# Substitutions in a minibinder against a bacterial HD domain-containing protein

Target, a bacterial HD domain-containing protein: MTLLDLTVEFVDEAFKGKKPHFERTVYWFEQFSPVFSEVHRVAAYAHDIERGIKGEREKDYLSTDFLKQHQEDGAKIIGDFLAQKGADELTVDKVKWLVSRHEVGGDAEQDALMDADSLSYFETNAETFVKEKAPIEGYEKIKGKFDWMFNRIKSDAAREAARPNYLKWSEALKMACNK

Starting binder, 77 residues: SPNLTPDEARRLRLQILKAFAAKLAKGGAEFLKANADFLRSVLAGLPPEARETQIIIIKTAAKKNGIEYDESVFSVN

Predicted structure:
Amino acid sequence: MTLLDLTVEFVDEAFKGKKPHFERTVYWFEQFSPVFSEVHRVAAYAHDIERGIKGEREKDYLSTDFLKQHQEDGAKIIGDFLAQKGADELTVDKVKWLVSRHEVGGDAEQDALMDADSLSYFETNAETFVKEKAPIEGYEKIKGKFDWMFNRIKSDAAREAARPNYLKWSEALKMACNK
Amino acid sequence: SPNLTPDEARRLRLQILKAFAAKLAKGGAEFLKANADFLRSVLAGLPPEARETQIIIIKTAAKKNGIEYDESVFSVN
């Protein structure tokens, strides 16, 4: 089994099923990253591993402390898994580096992963936020999440690719919350 | 050269297009015009979704660098 095959199995088990978000993040990351290889596929597929292991919890989506912890813990979890599976140290370090800043960006590859995460979010996850989270957490919190996910996109091309789904789900959110 | 799998061919074309975008930023409108047939050939070999995404990427790169182009540059069918 490849490192990617092992990573897919690990993530899918943590989430108790195959979630489209991870494969679609891989797709978008390949389109926008300046370089792309198996380490990038592993990082994209595993970027949310912290949520899969620790479970979904009510959180301040925009908290700097939460985002930092999420990124760093996710990087540690996937790094330890890859090391246990015999990945070389450079591979482990590169994957951890990408995951450790996937919410905020940094270098060109980290920015591309962040953009890919946002693109996939609107494509695959935004519906759940409108239909399931907004009734519980309220319009302002979910709209704040949508705006933050869209506005963080660094690549002009990635932003244009994300815009239709961002607008679609922003409108659906208004309607679901009677705004 | 050996036959590539569809996935290997897709990955190679994406690598070619990343290099193309970098050369476009330096070579400008003359580079784009001179290489339009090559660009269309590479884009035509991609699956439709990836082709559409790469067209957005290259158009955005051209616009960001002030490069004017005829829309026919991206007419792959």
């Amino acid at each position: 089994m490849t490192l990617l095959d092992l990573t897919v199995e690990f993530v899918d088990e943590a989430f108790k099923g195959k979630k489209p978000h991870f494969e679609r993040t891989v797709y978008w990351f390949e389109q926008f990253s300046p370089v792309f290889s198996e380490v990038h596929r592993v990082a994209a597929y595993a970027h949310d591993i912290e949520r899969g292991i620790k479970g979904e919890r009510e959180k301040d989506y925009l908290s700097t402390d939460f985002l930092k912890q999420h990124q760093e813990d996710g990087a540690k979890i996937i790094g330890d898994f890859l090391a246990q599976k015999g990945a070389d140290e450079l591979t482990v370090d590169k994957v951890k580096w990408l995951v450790s800043r996937h919410e905020v960006g940094g270098d060109a590859e980290q920015d591309a992963l962040m953009d890919a995460d946002s693109l996939s979010y609107f494509e695959t996850n935004a519906e759940t936020f409108v239909k399931e989270k907004a009734p519980i957490e309220g319009y302002e919190k979910i709209k704040g999440k949508f705006d933050w996910m869209f506005n963080r996109i660094k690549s002009d091309a990635a932003r244009e690719a994300a815009r239709p789904n961002y607008l679609k789900w922003s409108e659906a959110l208004k309607m679901a919350c009677n705004k | 050269s050996p036959n590539l799998t569809p996935d290997e061919a897709r990955r190679l074309r994406l690598q070619i297009l990343k290099a193309f975008a970098a050369k476009l930023a330096k070579g400008g409108a003359e580079f784009l015009k001179a290489n339009a047939d090559f660009l269309r050939s590479v884009l035509a070999g991609l699956p439709p979704e990836a082709r559409e995404t790469q067209i957005i990427i290259i158009k955005t790169a051209a616009k960001k660098n002030g490069i004017e182009y005829d829309e026919s540059v991206f007419s792959v069918n």

The site centred on the target helix bearing Tyr27, Glu30, Gln31 and Phe32, with the loop after it and a helical patch around Ala157. The binder's first helix lay near Glu30 and the loop, while its third ran from Tyr27 to Ala157.

All structures and outcomes here were computed predictions, not experimental measurements. Each step altered the incumbent, the best design so far, and was judged against it.

## Step 1: arginine 10 to lysine, glutamate 49 to isoleucine

Predicted binding was far weaker, with no reliable placement of the binder. In its first helix, Arg10 had formed a salt bridge with the target's Glu30. In its third, Glu49 had paired with target Arg24 and lain against Tyr27. Lysine kept a charge and isoleucine removed one, but their effects could not be separated.

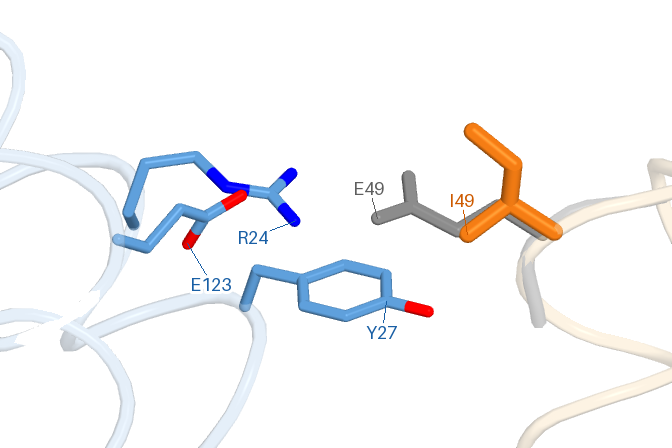
Glutamate 49 to isoleucine, overlaid on the earlier pose near target Arg24, Tyr27 and Glu123, with the old side chain gray, the new orange and the target blue. Each close-up shows one of several predicted models, with close polar atoms joined by dashes; the text follows the consensus of the predictions, so the two can differ.

## Step 2: isoleucine 56 to leucine

This substitution was expected to enhance affinity, and it became the incumbent. In the binder's third helix, Ile56 had rested on target Ala157, whereas leucine reached Glu160 and Ala161. Branching farther from the backbone may have suited that surface, although binder Ile57 lost its contact with Gln31.

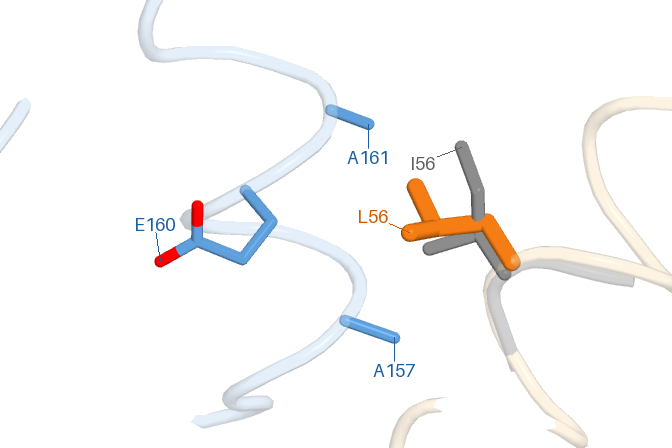
Isoleucine 56 to leucine, with target Ala157, Glu160 and Ala161.

## Step 3: threonine 53 to methionine, isoleucine 57 to tryptophan

Together these were expected to reduce affinity sharply. Binder Thr53 had hydrogen-bonded to target Tyr27 and packed against Gln31 and Phe32, but methionine only grazed the surface. Tryptophan traded Ile57's packing on Phe32 and Ala157 for a hydrogen bond to the Phe32 backbone. The binder shifted, and its Glu49 and Ala50 lost contacts with Tyr27, suggesting too much added bulk.

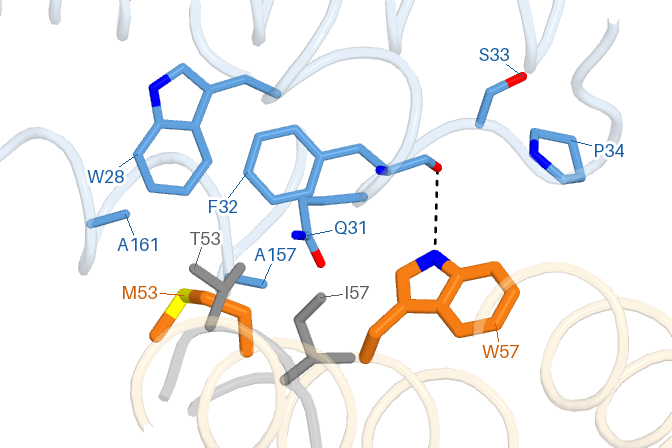
Threonine 53 to methionine and isoleucine 57 to tryptophan, with target Trp28, Gln31, Phe32 and Ala157.

## Step 4: isoleucine 57 to methionine

Methionine gave weaker predicted binding. It covered the same target residues, Phe32 and Ala157, but binder Gln54 lost its hydrogen bond to the Gln31 backbone. The stiffer, branched isoleucine may have seated the third helix better.

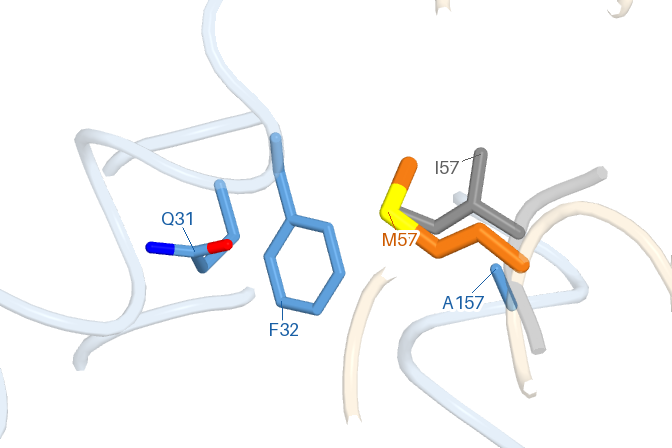
Isoleucine 57 to methionine, with target Gln31, Phe32 and Ala157.

## Step 5: glutamate 49 to leucine

Predicted binding fell steeply, and no dependable pose emerged. Leucine could not reproduce the binder glutamate's salt bridge to target Arg24. With step 1, this suggested that a purely hydrophobic side chain was unsuited to this polar spot.

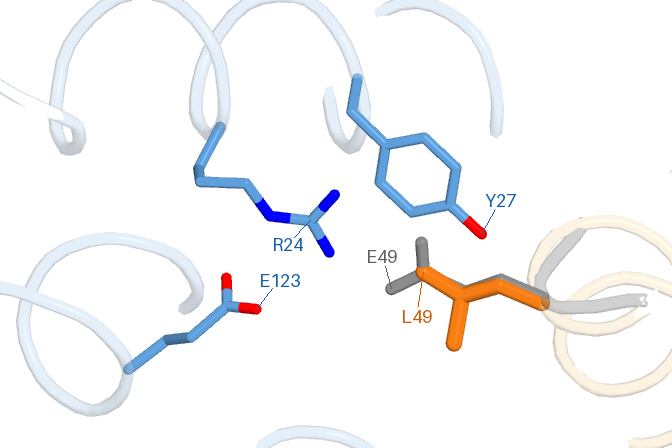
Glutamate 49 to leucine, overlaid on the earlier pose near target Arg24, Tyr27 and Glu123.

## Step 6: threonine 53 to isoleucine, leucine 56 to isoleucine

Predicted binding was stronger, making this pair the incumbent. Binder Ile53 gave up threonine's hydrogen bond to target Tyr27 but packed against Trp28, Gln31, Phe32 and Ala161. Position 56, isoleucine again, rested on Asp156 and Ala157. Binder Gln15 gained a hydrogen bond to the Phe36 backbone, while Glu49 lost its Arg24 salt bridge, which thus appeared dispensable.

Only Ile53 now differed from the start, isolating its benefit over that design. It probably filled a largely hydrophobic patch better while keeping threonine's branched shape.

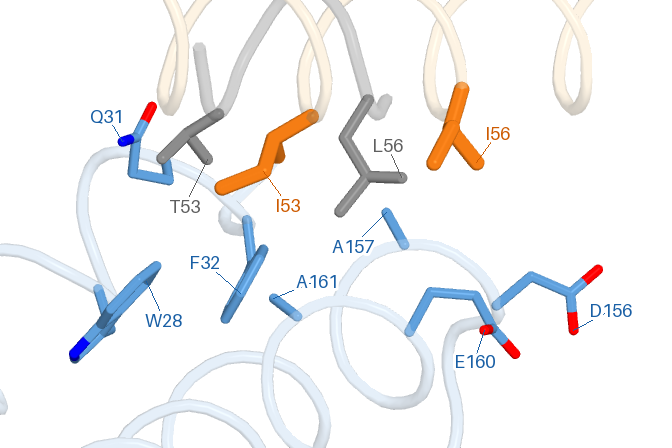
Threonine 53 to isoleucine and leucine 56 to isoleucine, with target Trp28, Gln31, Phe32, Ala157 and Ala161.

## Step 7: lysine 18 to arginine, isoleucine 56 to leucine

A large drop in predicted affinity followed. From the binder's first helix, Lys18 had hydrogen-bonded to the backbones of target Glu30 and Ser33; arginine retained only the Glu30 bond. Leu56 touched Ala157 without reaching Glu160 or Ala161 as it had in step 2. Binder Gln15 also let go of Phe36, and Ile57 of Ala157.

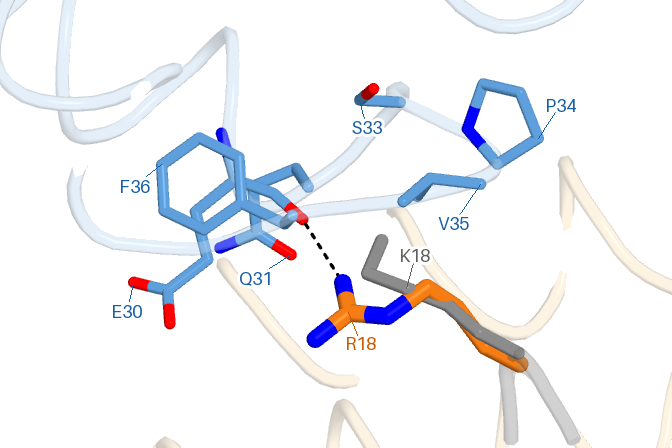
Lysine 18 to arginine, with target Glu30, Ser33, Pro34 and Phe36.

## Step 8: lysine 18 to arginine

Alone, arginine was expected to reduce affinity. It still packed on target Pro34 but again missed Ser33, and hydrogen bonds from binder Gln15 and Gln54 were lost. Lysine's compact tip probably fitted the backbone carbonyls at this helix end better. The steeper fall in step 7 suggested that Leu56 was a liability alongside Ile53 and Arg18.

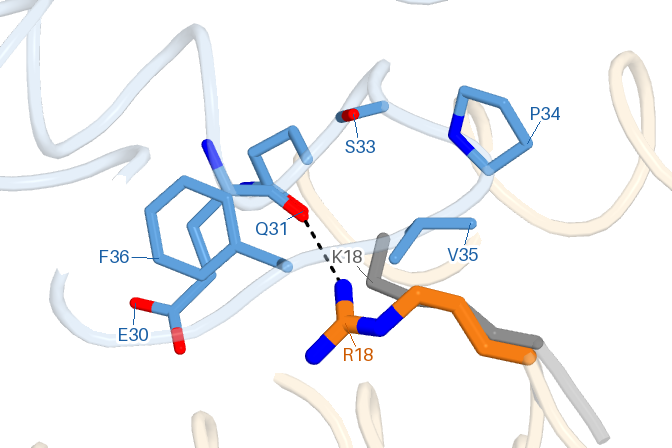
Lysine 18 to arginine, with target Glu30, Gln31, Ser33 and Pro34.

## Step 9: isoleucine 57 to asparagine

The asparagine variant had weaker predicted binding. It hydrogen-bonded to the target's Gln31 backbone but abandoned Phe32 and Ala157, and binder Ile53 came off Ala161. A polar bond apparently could not repay the lost hydrophobic packing.

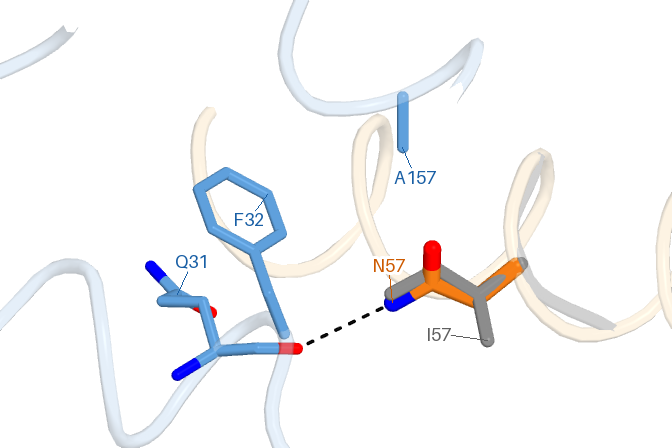
Isoleucine 57 to asparagine, with target Gln31, Phe32 and Ala157.

## Step 10: leucine 14 to histidine, lysine 18 to histidine

Predicted binding was much weaker, and the binder's position became uncertain. Its Leu14 had lain against target Glu30 and Gln31, one turn from Lys18. Histidine is more polar than leucine, and shorter than lysine and usually uncharged, so either substitution could have been responsible.

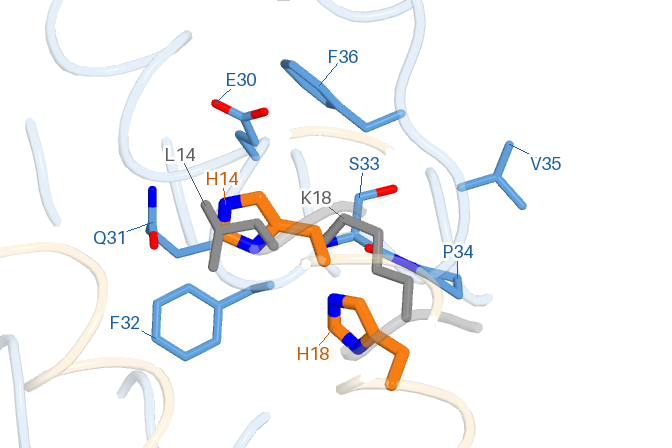
Leucine 14 and lysine 18 to histidine, with target Glu30, Gln31, Ser33 and Pro34.

## Step 11: leucine 14 to tyrosine

Tyrosine was expected to reduce affinity greatly. It still packed on target Glu30 and Gln31, but binder Arg10 lost its Glu30 salt bridge, and Glu49 lost its hydrogen bond to Tyr27 and its packing on Trp28. The larger ring may have pushed neighbouring contacts apart.

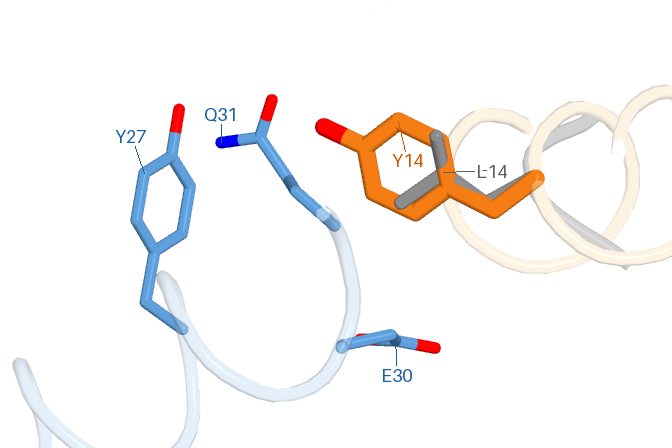
Leucine 14 to tyrosine, with target Tyr27, Glu30 and Gln31.

## Step 12: glutamine 54 to phenylalanine

This change left predicted binding far weaker, without a credible pose. In the binder's third helix, Gln54 had hydrogen-bonded to both the backbone and the side chain of target Gln31. Phenylalanine could do neither, and its bulk may also have interfered.

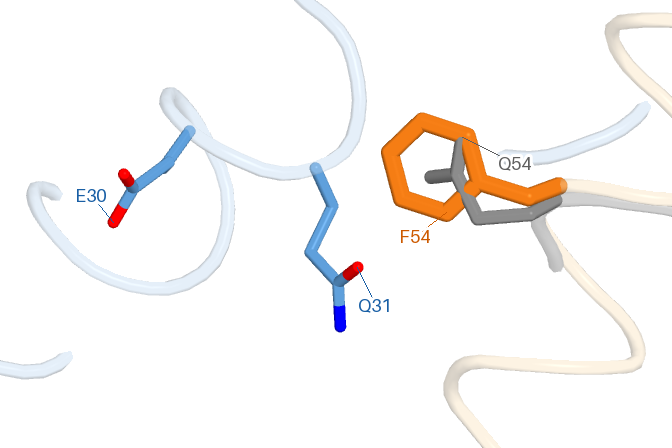
Glutamine 54 to phenylalanine, overlaid on the earlier pose near target Glu30 and Gln31.

## Step 13: arginine 11 to glutamine, alanine 50 to aspartate

The pair was expected to reduce affinity. Binder Gln11 hydrogen-bonded to target Arg41, removing a like-charge pairing but sacrificing arginine's salt bridge to Glu30. Where binder Ala50 had only brushed Gln31, aspartate hydrogen-bonded to it and to Tyr27. These gains apparently did not offset the losses, which included the Gln15 bond to Phe36 and the Glu49 bond to Tyr27.

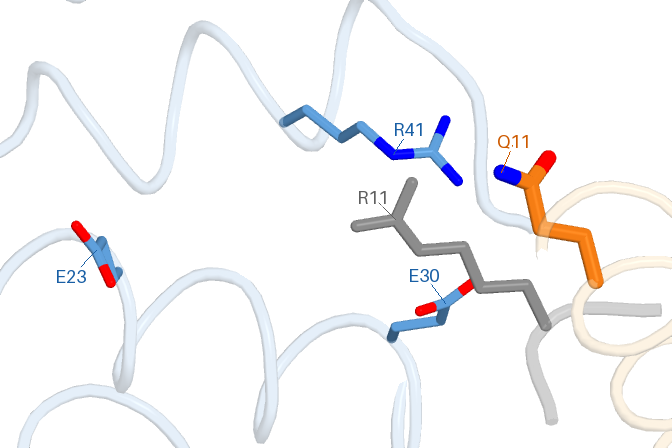
Arginine 11 to glutamine, with target Glu23, Glu30 and Arg41.

## Step 14: lysine 26 to glutamate, alanine 50 to aspartate

Predicted binding was essentially unchanged, so the incumbent stayed. Position 26, in the binder's first helix, had no lasting target contact with either side chain. Asp50 again bonded to target Tyr27 and Gln31, and Glu49 regained Arg24, but binder Arg10, Arg11 and Lys18 lost packing. Aspartate's apparent tolerance pointed to Gln11 as the cost in step 13, though neither was tested alone.

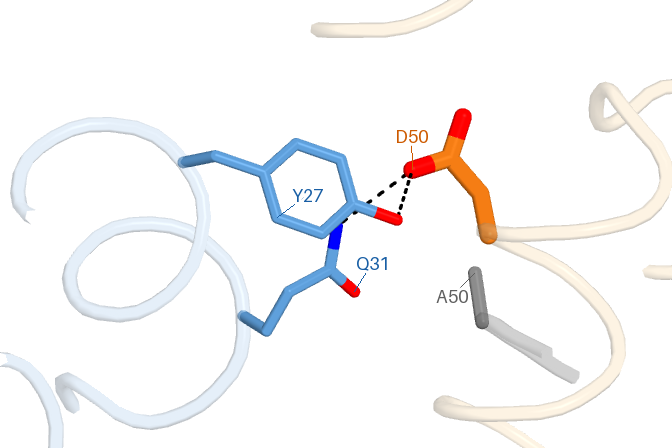
Alanine 50 to aspartate, with target Tyr27 and Gln31.

## Step 15: alanine 50 to leucine

With leucine, predicted binding was markedly weaker. It packed on target Tyr27, but binder Glu49 lost its hold on Tyr27 and Trp28, and Gln54 its bond to the Gln31 side chain. Unlike aspartate, leucine seemed to crowd this polar network without contributing hydrogen bonds.

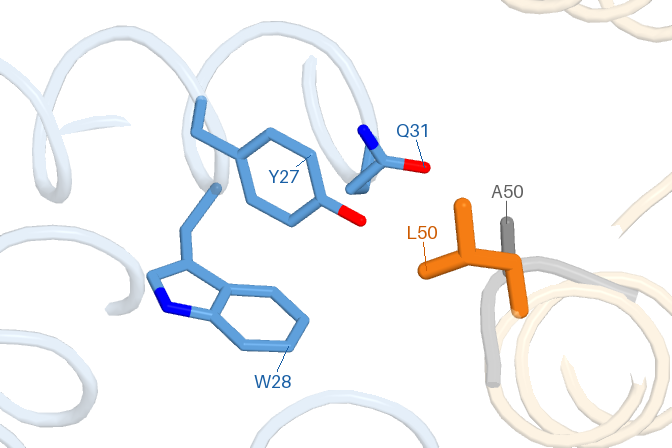
Alanine 50 to leucine, with target Tyr27, Trp28 and Gln31.

## Step 16: lysine 18 to arginine, isoleucine 57 to valine

These substitutions were expected to reduce affinity severely. Binder Arg18 again missed target Ser33, and Gln15 lost Phe36. Val57 left Phe32 and scarcely reached Gln31 and Ala157. The drop exceeded that for arginine alone, suggesting that valine was too short.

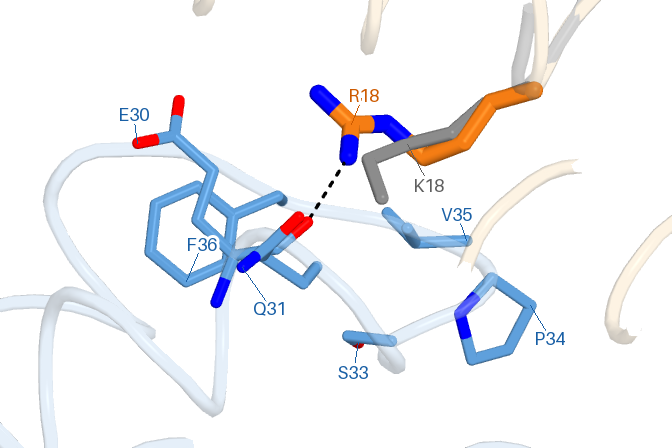
Lysine 18 to arginine, with target Glu30, Ser33, Pro34 and Phe36.

## What the target favored

The best design came from step 6: SPNLTPDEARRLRLQILKAFAAKLAKGGAEFLKANADFLRSVLAGLPPEAREIQIIIIKTAAKKNGIEYDESVFSVN

It differed from the start only by threonine 53 to isoleucine, with far stronger predicted binding and a confidently modelled interface.

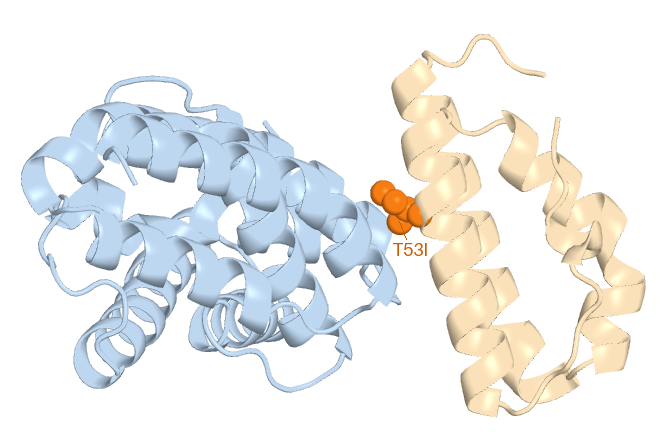
The final complex, with the target pale blue, the binder pale orange and the substituted side chain as orange spheres.

On the binder's third helix, the predictions favored isoleucine at 53 and 57, covering the target's Trp28, Phe32, Ala157 and Ala161. Position 56 depended on context: leucine helped beside Thr53, but the best design paired Ile56 with Ile53. Polar partners were preferred nearby, with Glu49 at target Tyr27 and Gln54 at Gln31, while position 50 accepted alanine or, apparently, aspartate.

On the first helix, the favored arrangement placed Arg10 and Arg11 against target Glu30, with Leu14 packed beside them. Lys18 bonded to the Glu30 and Ser33 backbones, and Gln15, never varied, to that of Phe36.

The predictions argued against hydrophobic replacements at binder positions 49 and 54, leucine at 50, rings at 14, arginine at 18, and longer, shorter or polar side chains at 57.